The target is a DUF3791 domain-containing protein from Clostridia: MINEKEMDFVVYCVENLANYINEDSVKVFDLLDENELIEGYILKFYDILHTQGKVWIVEDLVEQLEKSGCDEYVSK

The starting binder is an antibody Fv: VH: EVQLVESGGGLVQPGGSLRLSCAASGFTSNKRNSHWVRQAPGKGLEWVASISPRLGKSYYADSVKGRFTISADTSKNTAYLQMNSLRAEDTAVYYCARDHDDIPPRHLMYYWGQGTLVTVSS VL: DIQMTQSPSSLSASVGDRVTITCRASQSIYDNLAWYQQKPGKAPKLLIYSASSLQSGVPSRFSGSRSGTDFTLTISSLQPEDFATYYCQQYFDDDEIKATFGQGTKVEIK

Predicted structure:
């Protein structure tokens, strides 16, 4: 069962990533979920990830998308 | 073997400009953050600027905002610091620094160059 | 902005002494703190990251710890090569990258 803090963190990650890559939050959630990054990364490593700052998190998630083959959101 | 080599320092008059370069070699990724840190004679370390190639964003200390521009040429694995409207208080050794290719802590200044001296004097 | 208050600004010690240097953050940065060593005329060298993780090649006499917003660098038995200036640096970048260094602690021979 995902607790309230973990759910809040997922929302936090999605919203900040969407803002940084200038994309819709629902679309960003779907993109992360399709690449197994919601449960398989963000929630799996919650204890480590939630202690990092916003910029760190966004850079990390972009790197995870790049590793999953989603290069269209890598800068330039 | 990883190396960072700064260049472009020198003597310049107040109001002048200089462009510093930081050539990187031995890295497996050109997407990690680059930083400039300066140290005035006899003083401590002061962060100046950082660039995130992944986010396409640059960040500056308040003391240099509007006068300095950090940039990167990922094809040359080189970072630059364009310094305009130089003042006497900008006199310092300027170090470039870079995150590690593979280690998760980001924005950690893991690699450092040997520094280049900038002197702003009449 | 996150302020890092480092103390003492300098200290004198003898070879073999236990040396303790502290940094205090003005807000929670979790474990996002690094310690650097700098010798005259040289670039800083990373000693410790994530508050307590020892960088590869750094002697085990160096250690770091955190209690809340207070961070400590300890040298358990000072060696001749340890006379240098030490800096802490926070890297908790919430809204933007803004690295902040402590003022530095110069460790001198007594």
């Amino acid at each position: 069962m995902i607790n309230e803090k973990e759910m809040d963190f997922v929302v936090y990650c999605v919203e900040n990533l969407a803002n940084y890559i200038n994309e819709d939050s629902v679309k960003v959630f779907d993109l992360l979920d399709e690449n197994e990054l919601i449960e398989g990364y963000i929630l799996k490593f919650y204890d480590i990830l939630h202690t990092q700052g916003k910029v760190w998190i966004v850079e990390d998630l972009v790197e995870q998308l790049e590793k999953s083959g989603c290069d269209e959101y890598v800068s330039k | 073997e990883v190396q960072l080599v700064e260049s472009g320092g020198g003597l310049v008059q107040p109001g002048g400009s200089l462009r510093l370069s930081c050539a990187a070699s031995g890295f497996t990724s050109n997407k990690r953050n680059s930083h400039w840190v300066r140290q005035a004679p006899g003083k401590g370390l002061e962060w100046v600027a950082s660039i995130s190639p992944r986010l396409g964003k640059s960040y500056y200390a308040d003391s240099v905002k509007g006068r300095f521009t950090i940039s990167a040429d990922t094809s040359k694995n080189t970072a630059y610091l364009q310094m305009n409207s130089l003042r006497a208080e900008d006199t310092a050794v300027y170090y470039c620094a870079r995150d590690h290719d593979d280690i998760p802590p980001r924005h950690l200044m893991y690699y450092w160059g040997q520094g280049t001296l900038v002197t702003v004097s009449s | 902005d996150i302020q890092m208050t480092q103390s003492p600004s300098s200290l004198s010690a003898s070879v073999g002494d236990r040396v303790t240097i502290t940094c205090r953050a003005s807000q929670s940065i979790y474990d996002n703190l690094a310690w650097y060593q700098q010798k005259p005329g040289k670039a800083p060298k990373l000693l410790i990251y994530s508050a307590s993780s020892l960088q590869s090649g750094v002697p085990s006499r160096f250690s770091g710890s955190r209690s809340g917003t207070d961070f400590t660098l300890t040298i358990s038995s000072l060696q001749p090569e340890d006379f240098a200036t030490y800096y802490c640096q926070q890297y908790f970048d919430d809204d933007e990258i803004k690295a902040t260094f402590g003022q530095g602690t110069k460790v001198e021979i007594k």

The site is mostly helical. On the target, acidic E59, D60, E63 and E66 lie beside hydrophobic V55, W56, V58 and V62, with Y20, the T51–K54 stretch and the tail residues V74 and S75 around them. Numbering runs sequentially along each chain rather than by an antibody scheme. Every verdict on binding is a prediction from a modeled interface, so structures and outcomes alike are computed, not measured.

If heavy-chain N33Q/R106F and light-chain Y30R go in, is the complex more or less stable? Heavy-chain N33 hydrogen-bonds to target E59, heavy-chain R106 forms salt bridges with target D60 and E63, and light-chain Y30 rests on target T51.

Prediction: Less stable. The mutant has no reliable pose, so its contacts cannot explain why. The starting design remains the incumbent, the best so far and the base for the next mutant.

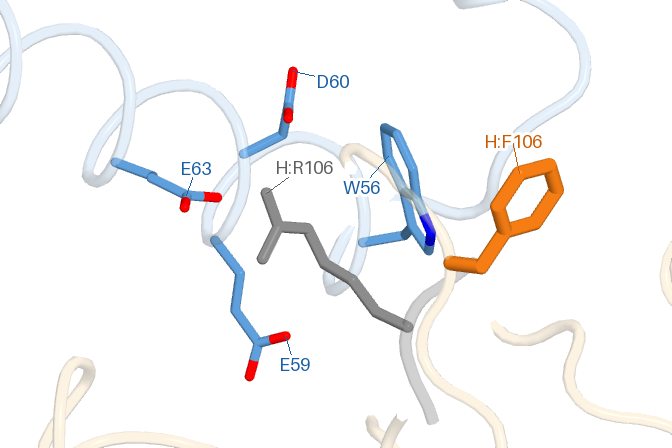
Heavy-chain R106F overlaid on the starting pose near target W56, E59, D60 and E63, with the old side chain gray, the new one orange and target residues blue. Dashes in these pictures mark polar contacts in a single prediction; a bond that most other predictions lack is treated as absent in the text.

Would heavy-chain N33R/P104S and light-chain D95E tighten or loosen the grip? Heavy-chain N33 hydrogen-bonds to target E59, heavy-chain P104 grazes target W56, and light-chain D95 pairs with target K54.

Prediction: Tighten it, making this the incumbent. Heavy-chain R33 lies against target E59 and forms a salt bridge, while the other two positions keep their contacts. The new charge pair is the likeliest contributor, though it is not tested alone.

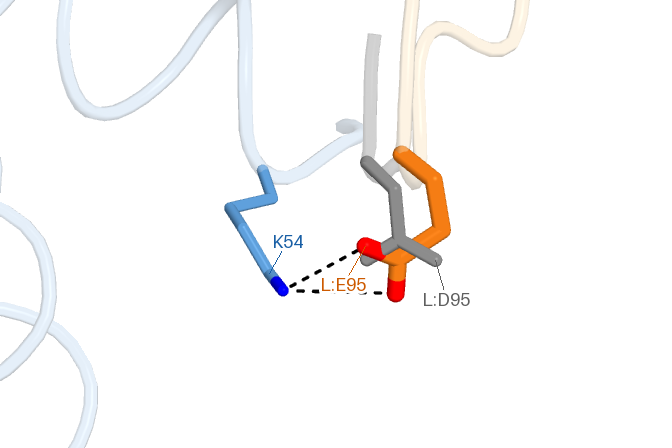
Light-chain D95E beside target K54.

Do heavy-chain L55K and light-chain F92T/D94N improve predicted affinity? Heavy-chain L55 nestles among target Y20, V58 and E59. Light-chain F92 covers target Q52 and G53, and light-chain D94 bonds backbone to backbone with target K54.

Prediction: No, affinity drops sharply. No dependable pose emerges, but replacing two hydrophobic contact residues with polar ones plausibly costs packing.

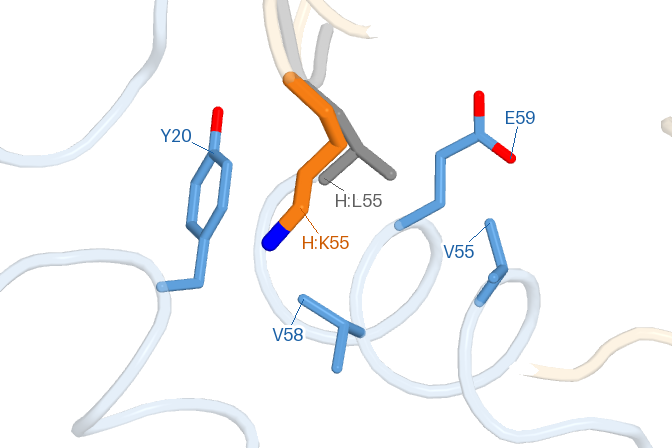
Heavy-chain L55K overlaid on the incumbent's pose near target Y20, V55, V58 and E59.

With heavy-chain S52K/Y59D/S104A, is the complex more or less stable? Heavy-chain S52 hydrogen-bonds to target E59, while heavy-chain Y59 and S104 only brush target V55 and W56, respectively.

Prediction: Less stable. Heavy-chain K52 leans on target V55 and E59 without the hydrogen bond, and the other two new residues make no lasting contact. Heavy-chain R33 also loses its packing against target E59, suggesting that lysine crowds a spot sized for serine.

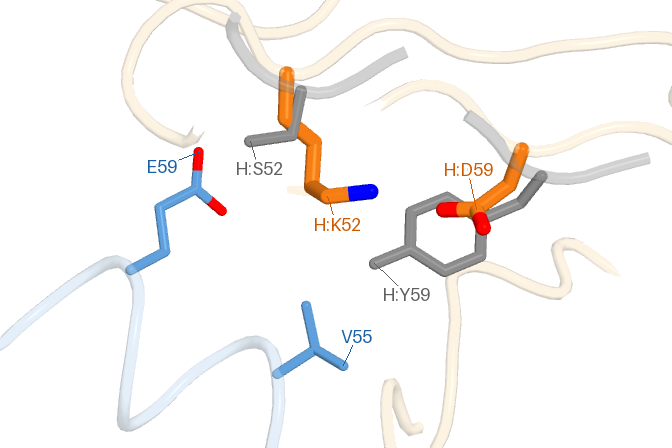
Heavy-chain S52K/Y59D with target V55 and E59.

Would heavy-chain R54H/L55V and light-chain E95G tighten or loosen the hold? Heavy-chain R54 forms salt bridges with target E63 and E66, heavy-chain L55 contacts target Y20, V58 and E59, and light-chain E95 pairs with target K54.

Prediction: Loosen it greatly. The mutant cannot be placed with confidence. Valine's shorter reach and glycine's missing charge are possible causes.

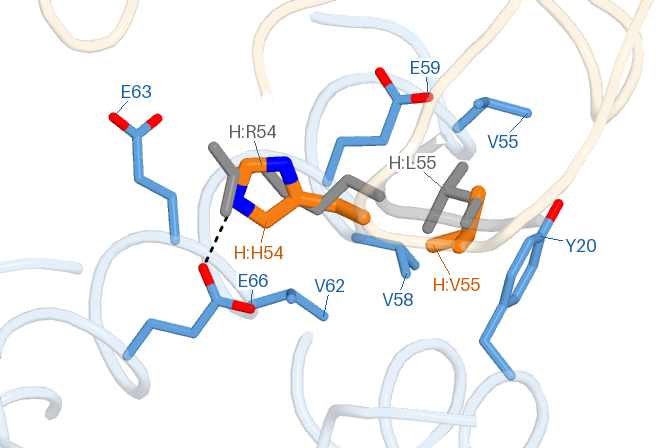
Heavy-chain R54H/L55V with target Y20, V58, E59, E63 and E66.

Does modeled affinity improve with heavy-chain R33H/L55I and light-chain F92R? Heavy-chain R33 pairs with target E59, heavy-chain L55 sits against target Y20, V58 and E59, and light-chain F92 covers target Q52 and G53.

Prediction: No, it drops. Heavy-chain H33 offers target E59 a hydrogen bond in place of a salt bridge, and heavy-chain I55 misses target V58. Light-chain R92 trades packing for a bond to the backbone of target T51. Weaker charge pairing and a poorer fit may both matter.

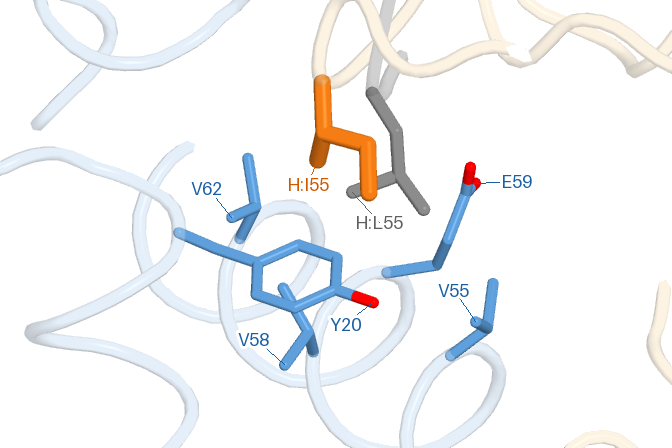
Heavy-chain L55I with target Y20, V55, V58, E59 and V62.

If light-chain N32H/D93I/E96S goes in, is the complex more or less stable? Light-chain N32 bonds to the backbone of target T51, light-chain D93 shares backbone hydrogen bonds with target K54 and V55, and light-chain E96 skims target V55.

Prediction: Much less stable. Larger side chains might disturb this close approach to the target's backbone, but there is no trustworthy pose to check.

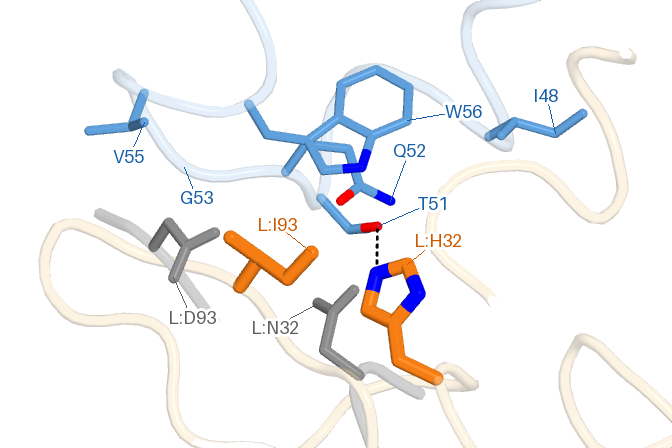
Light-chain N32H/D93I with target T51, Q52, G53, V55 and W56.

Would heavy-chain I103P/H107R tighten or loosen the grip? Both lie in CDR-H3, where heavy-chain I103 rests on target E63 and heavy-chain H107 now only grazes target W56.

Prediction: Tighten it, and both mutations carry forward. Heavy-chain R107 lies against target W56 and forms salt bridges with target D60 and E63, while heavy-chain P103 just reaches target E63. Positive charge facing the acidic helix probably helps, and proline may stiffen the loop.

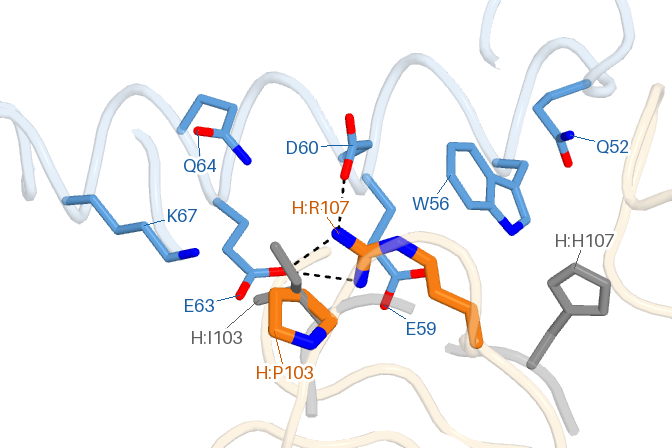
Heavy-chain I103P/H107R with target W56, E59, D60 and E63.

Does heavy-chain S29Y/R54L/S104E improve predicted affinity? Heavy-chain S29 has no steady partner, and heavy-chain S104 only skims the target. Heavy-chain R54 lies along target E59, V62 and E63, with salt bridges to target E63 and E66.

Prediction: Yes, affinity improves, and this becomes the incumbent. Heavy-chain Y29 rests on target E63 and hydrogen-bonds to target E66. Heavy-chain L54 keeps the packing, adds target V74 and bonds backbone to backbone with target S75, while heavy-chain E104 merely brushes target I48. Together, the new contacts seem to outweigh the lost salt bridges.

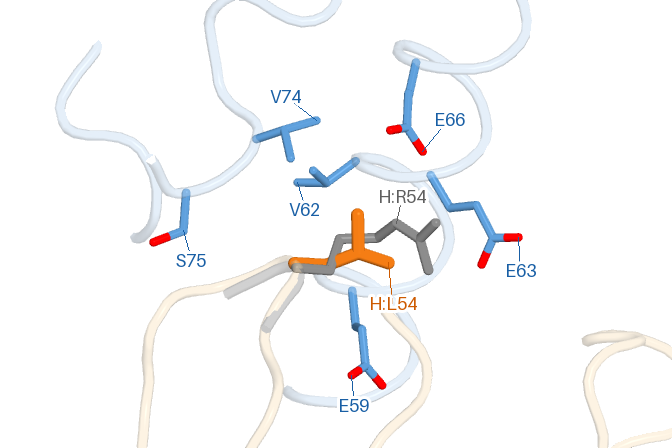
Heavy-chain R54L with target E59, V62, E63, E66, V74 and S75.

With heavy-chain Y29F/R32K/R33L, is the complex more or less stable? In CDR-H1, heavy-chain Y29 hydrogen-bonds to target E66, while heavy-chain R32 and R33 pair with target E63 and E59, respectively.

Prediction: Less stable. Heavy-chain K32 keeps its salt bridge, but heavy-chain F29 and L33 offer only packing. Target E66 and E59 each lose a polar partner, which is the likely cost.

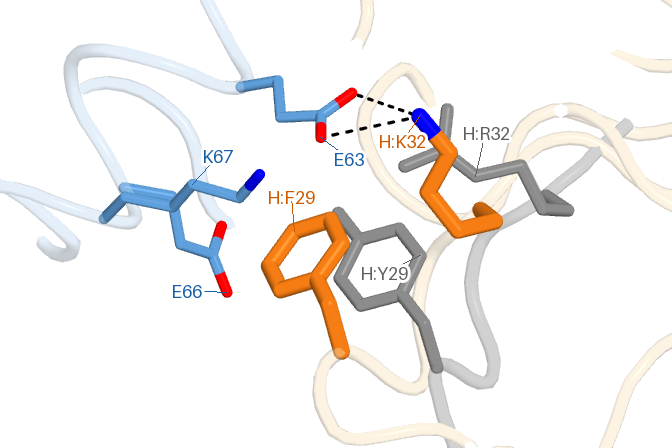
Heavy-chain Y29F/R32K with target E63, E66 and K67.

Would heavy-chain K31R and light-chain D94E tighten or loosen the hold? Heavy-chain K31 leans on target V74, and light-chain D94 hydrogen-bonds to the backbone of target K54.

Prediction: Neither, likely, so the incumbent stays. Heavy-chain R31 keeps that packing and adds a bond to the backbone of target S75, while light-chain E94 only grazes target G53 and K54. The gain and loss may cancel.

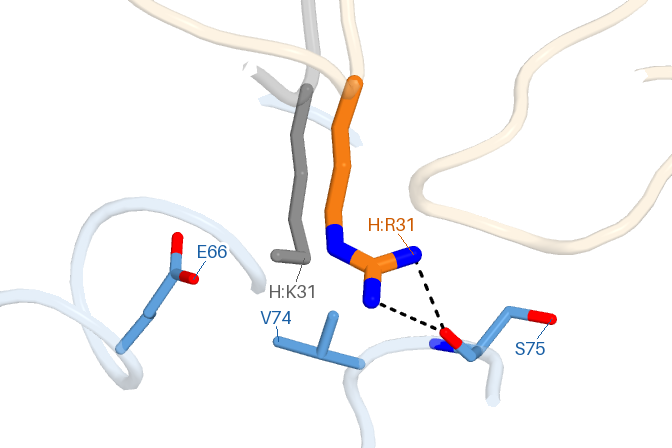
Heavy-chain K31R with target E66, V74 and S75.

Is computed affinity any better with heavy-chain R33N/D99H/P103I? Heavy-chain R33 forms a salt bridge with target E59, heavy-chain P103 rests on target E63, and heavy-chain D99 has no steady target contact.

Prediction: No, it drops steeply. Heavy-chain N33 manages only a hydrogen bond to target E59, heavy-chain I103 just brushes target Y41, and heavy-chain H99 finds no partner. Undoing two earlier mutations may explain part of the loss, but position 99 could also matter indirectly.

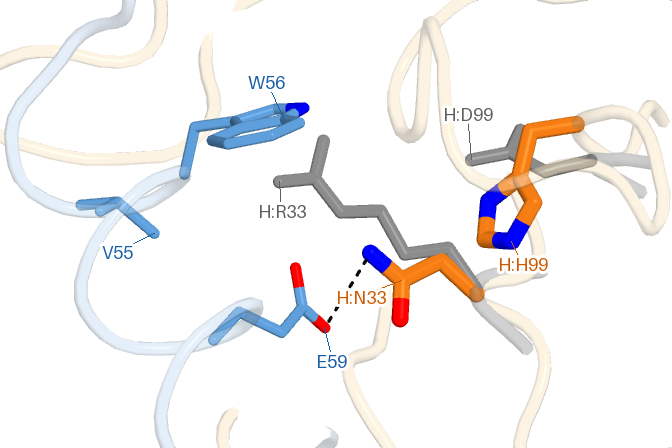
Heavy-chain R33N/D99H with target V55, W56 and E59.

If heavy-chain D99H and light-chain D94E go in together, is the complex more or less stable? The heavy-chain aspartate makes no lasting target contact, while the light-chain one bonds to the backbone of target K54.

Prediction: Far less stable. Light-chain E94 loses that bond. Heavy-chain H99 now meets target W56, and heavy-chain R106 lets go of target Q52 and W56. Since light-chain D94E is tolerated alongside heavy-chain K31R, suspicion falls on heavy-chain D99H, perhaps because the aspartate helps position nearby arginines.

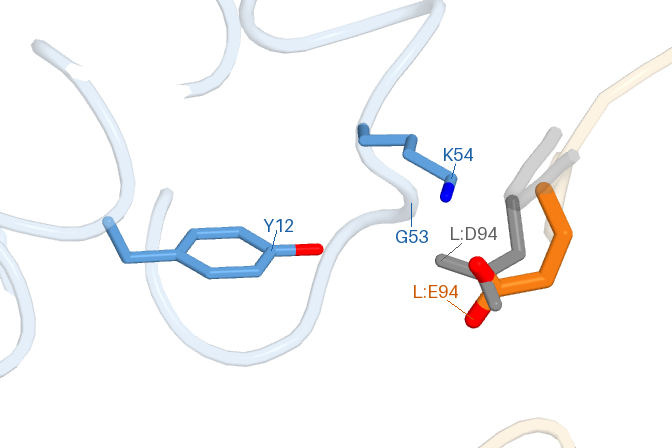
Light-chain D94E with target Y12, G53 and K54.

Would heavy-chain S52D and light-chain D94E tighten or loosen the grip? Heavy-chain S52 hydrogen-bonds to target E59, and light-chain D94 to the backbone of target K54.

Prediction: Loosen it greatly. Heavy-chain D52 puts a negative charge next to target E59, and light-chain E94 again loses its bond. Repulsion between the carboxylates at the heavy-chain site is probably the larger problem.

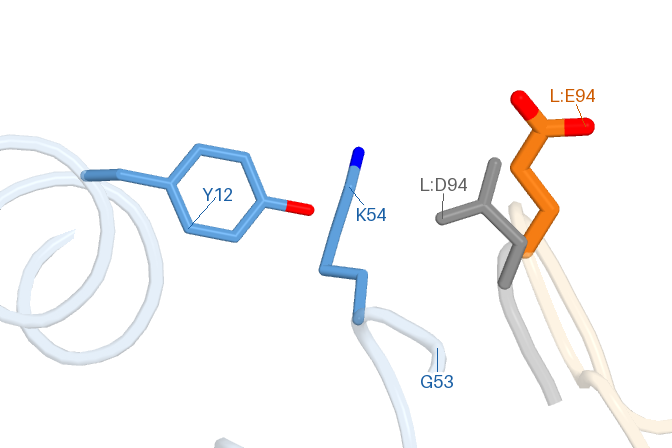
Light-chain D94E near target Y12, G53 and K54.

Do heavy-chain D99H and light-chain E95S improve expected affinity? Heavy-chain D99 has no regular partner on the target, while light-chain E95 forms a salt bridge with target K54.

Prediction: No, affinity drops. Light-chain S95 only skims target K54 and V55. Heavy-chain H99 makes no steady contact, yet heavy-chain R106 again loses target Q52 and W56. Both the missing charge pair and a disturbed CDR-H3 may contribute.

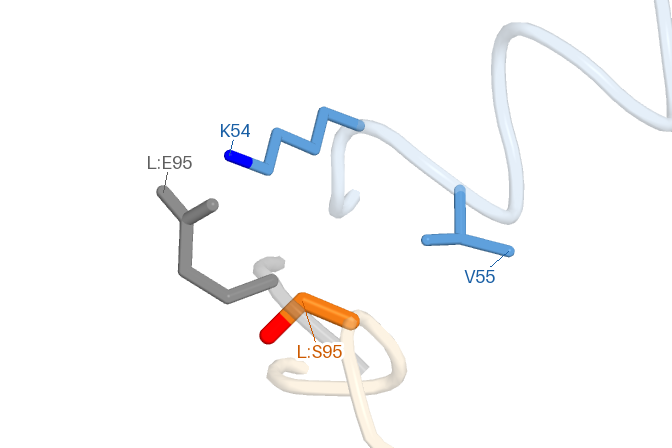
Light-chain E95S with target K54 and V55.

With heavy-chain Y29P/S52F/L54N, is the complex more or less stable? Heavy-chain Y29 and S52 hydrogen-bond to target E66 and E59, respectively, and heavy-chain L54 lies against target E59, V62, E63 and V74.

Prediction: Much less stable. Heavy-chain P29 loses contact, and heavy-chain F52 presses on target E59 without a hydrogen bond. Heavy-chain N54 bonds to target E66 and S75 but packs only against target V62. Its polar contacts apparently cannot cover the combined losses.

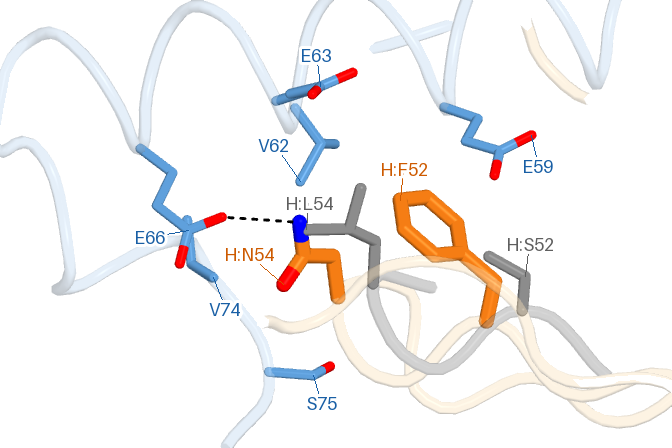
Heavy-chain S52F/L54N with target E59, V62, E63, E66, V74 and S75.

Would heavy-chain K57V/R106W and light-chain D93I tighten or loosen the hold? Heavy-chain K57 rests on target Y20, and heavy-chain R106 bonds to target Q52 while lying against target W56. Light-chain D93 shares backbone bonds with target K54 and V55.

Prediction: Loosen it a great deal. Heavy-chain V57 falls out of contact, and heavy-chain W106 keeps target W56 but loses the hydrogen bond. Light-chain I93 holds target V55 but drops the bond to target K54. Each position gives something up, so the blame may be shared.

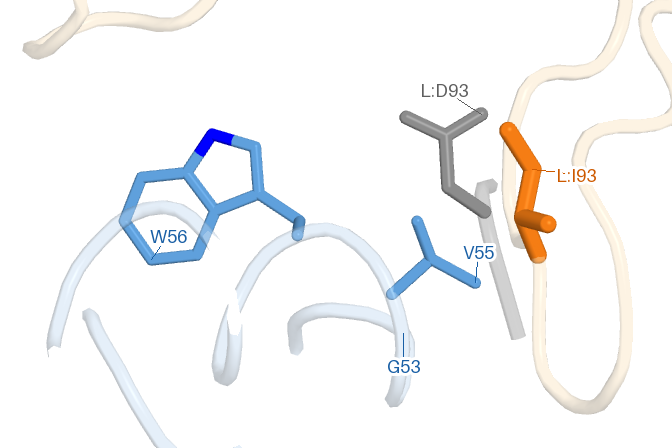
Light-chain D93I with target G53, V55 and W56.

The best design overall carries heavy-chain S29Y/N33R/R54L/I103P/P104E/H107R and light-chain D95E. Its interface is modeled with confidence, and it is predicted to bind far better than the start.

Its sequence is: VH: EVQLVESGGGLVQPGGSLRLSCAASGFTYNKRRSHWVRQAPGKGLEWVASISPLLGKSYYADSVKGRFTISADTSKNTAYLQMNSLRAEDTAVYYCARDHDDPEPRRLMYYWGQGTLVTVSS VL: DIQMTQSPSSLSASVGDRVTITCRASQSIYDNLAWYQQKPGKAPKLLIYSASSLQSGVPSRFSGSRSGTDFTLTISSLQPEDFATYYCQQYFDDEEIKATFGQGTKVEIK

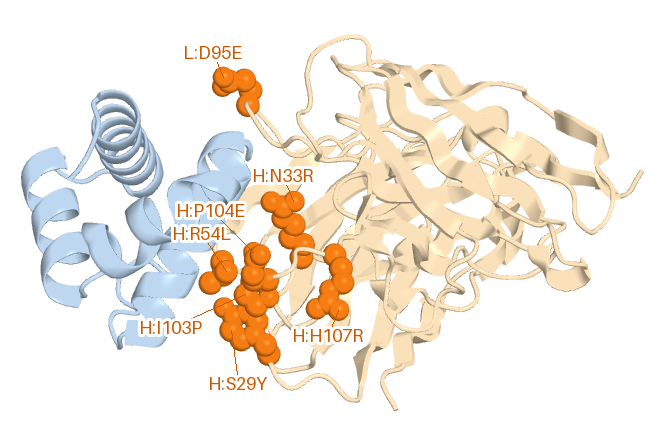
The final complex, with the target pale blue, the binder pale orange and side chains that differ from the start as orange spheres.

The predictions favor a binder that meets the target's acidic helix with positive charges and hydrogen-bond donors. Heavy-chain R33 and a small S52 serve target E59, heavy-chain R32 pairs with target E63, and heavy-chain Y29 bonds to target E66. Heavy-chain R107 also arrives with a predicted gain, though its salt bridges are not steady features of the final model. Leucines at heavy-chain 54 and 55 suit the hydrophobic patch of target Y20, V58, V62 and V74, flanked by heavy-chain K31 and K57.

Around target T51–W56, the models favor hydrogen bonds from heavy-chain R106 and light-chain N32, D93 and D94, aromatic packing from light-chain Y30 and F92, and an acid at light-chain 95 facing target K54. They disfavor acidic or bulky residues at heavy-chain 52, replacements for heavy-chain L55, aromatics at heavy-chain 106, isoleucine at light-chain 93 and histidine at heavy-chain 99, even though the aspartate there makes no steady target contact. Because every mutant combines mutations, each of these preferences remains an inference.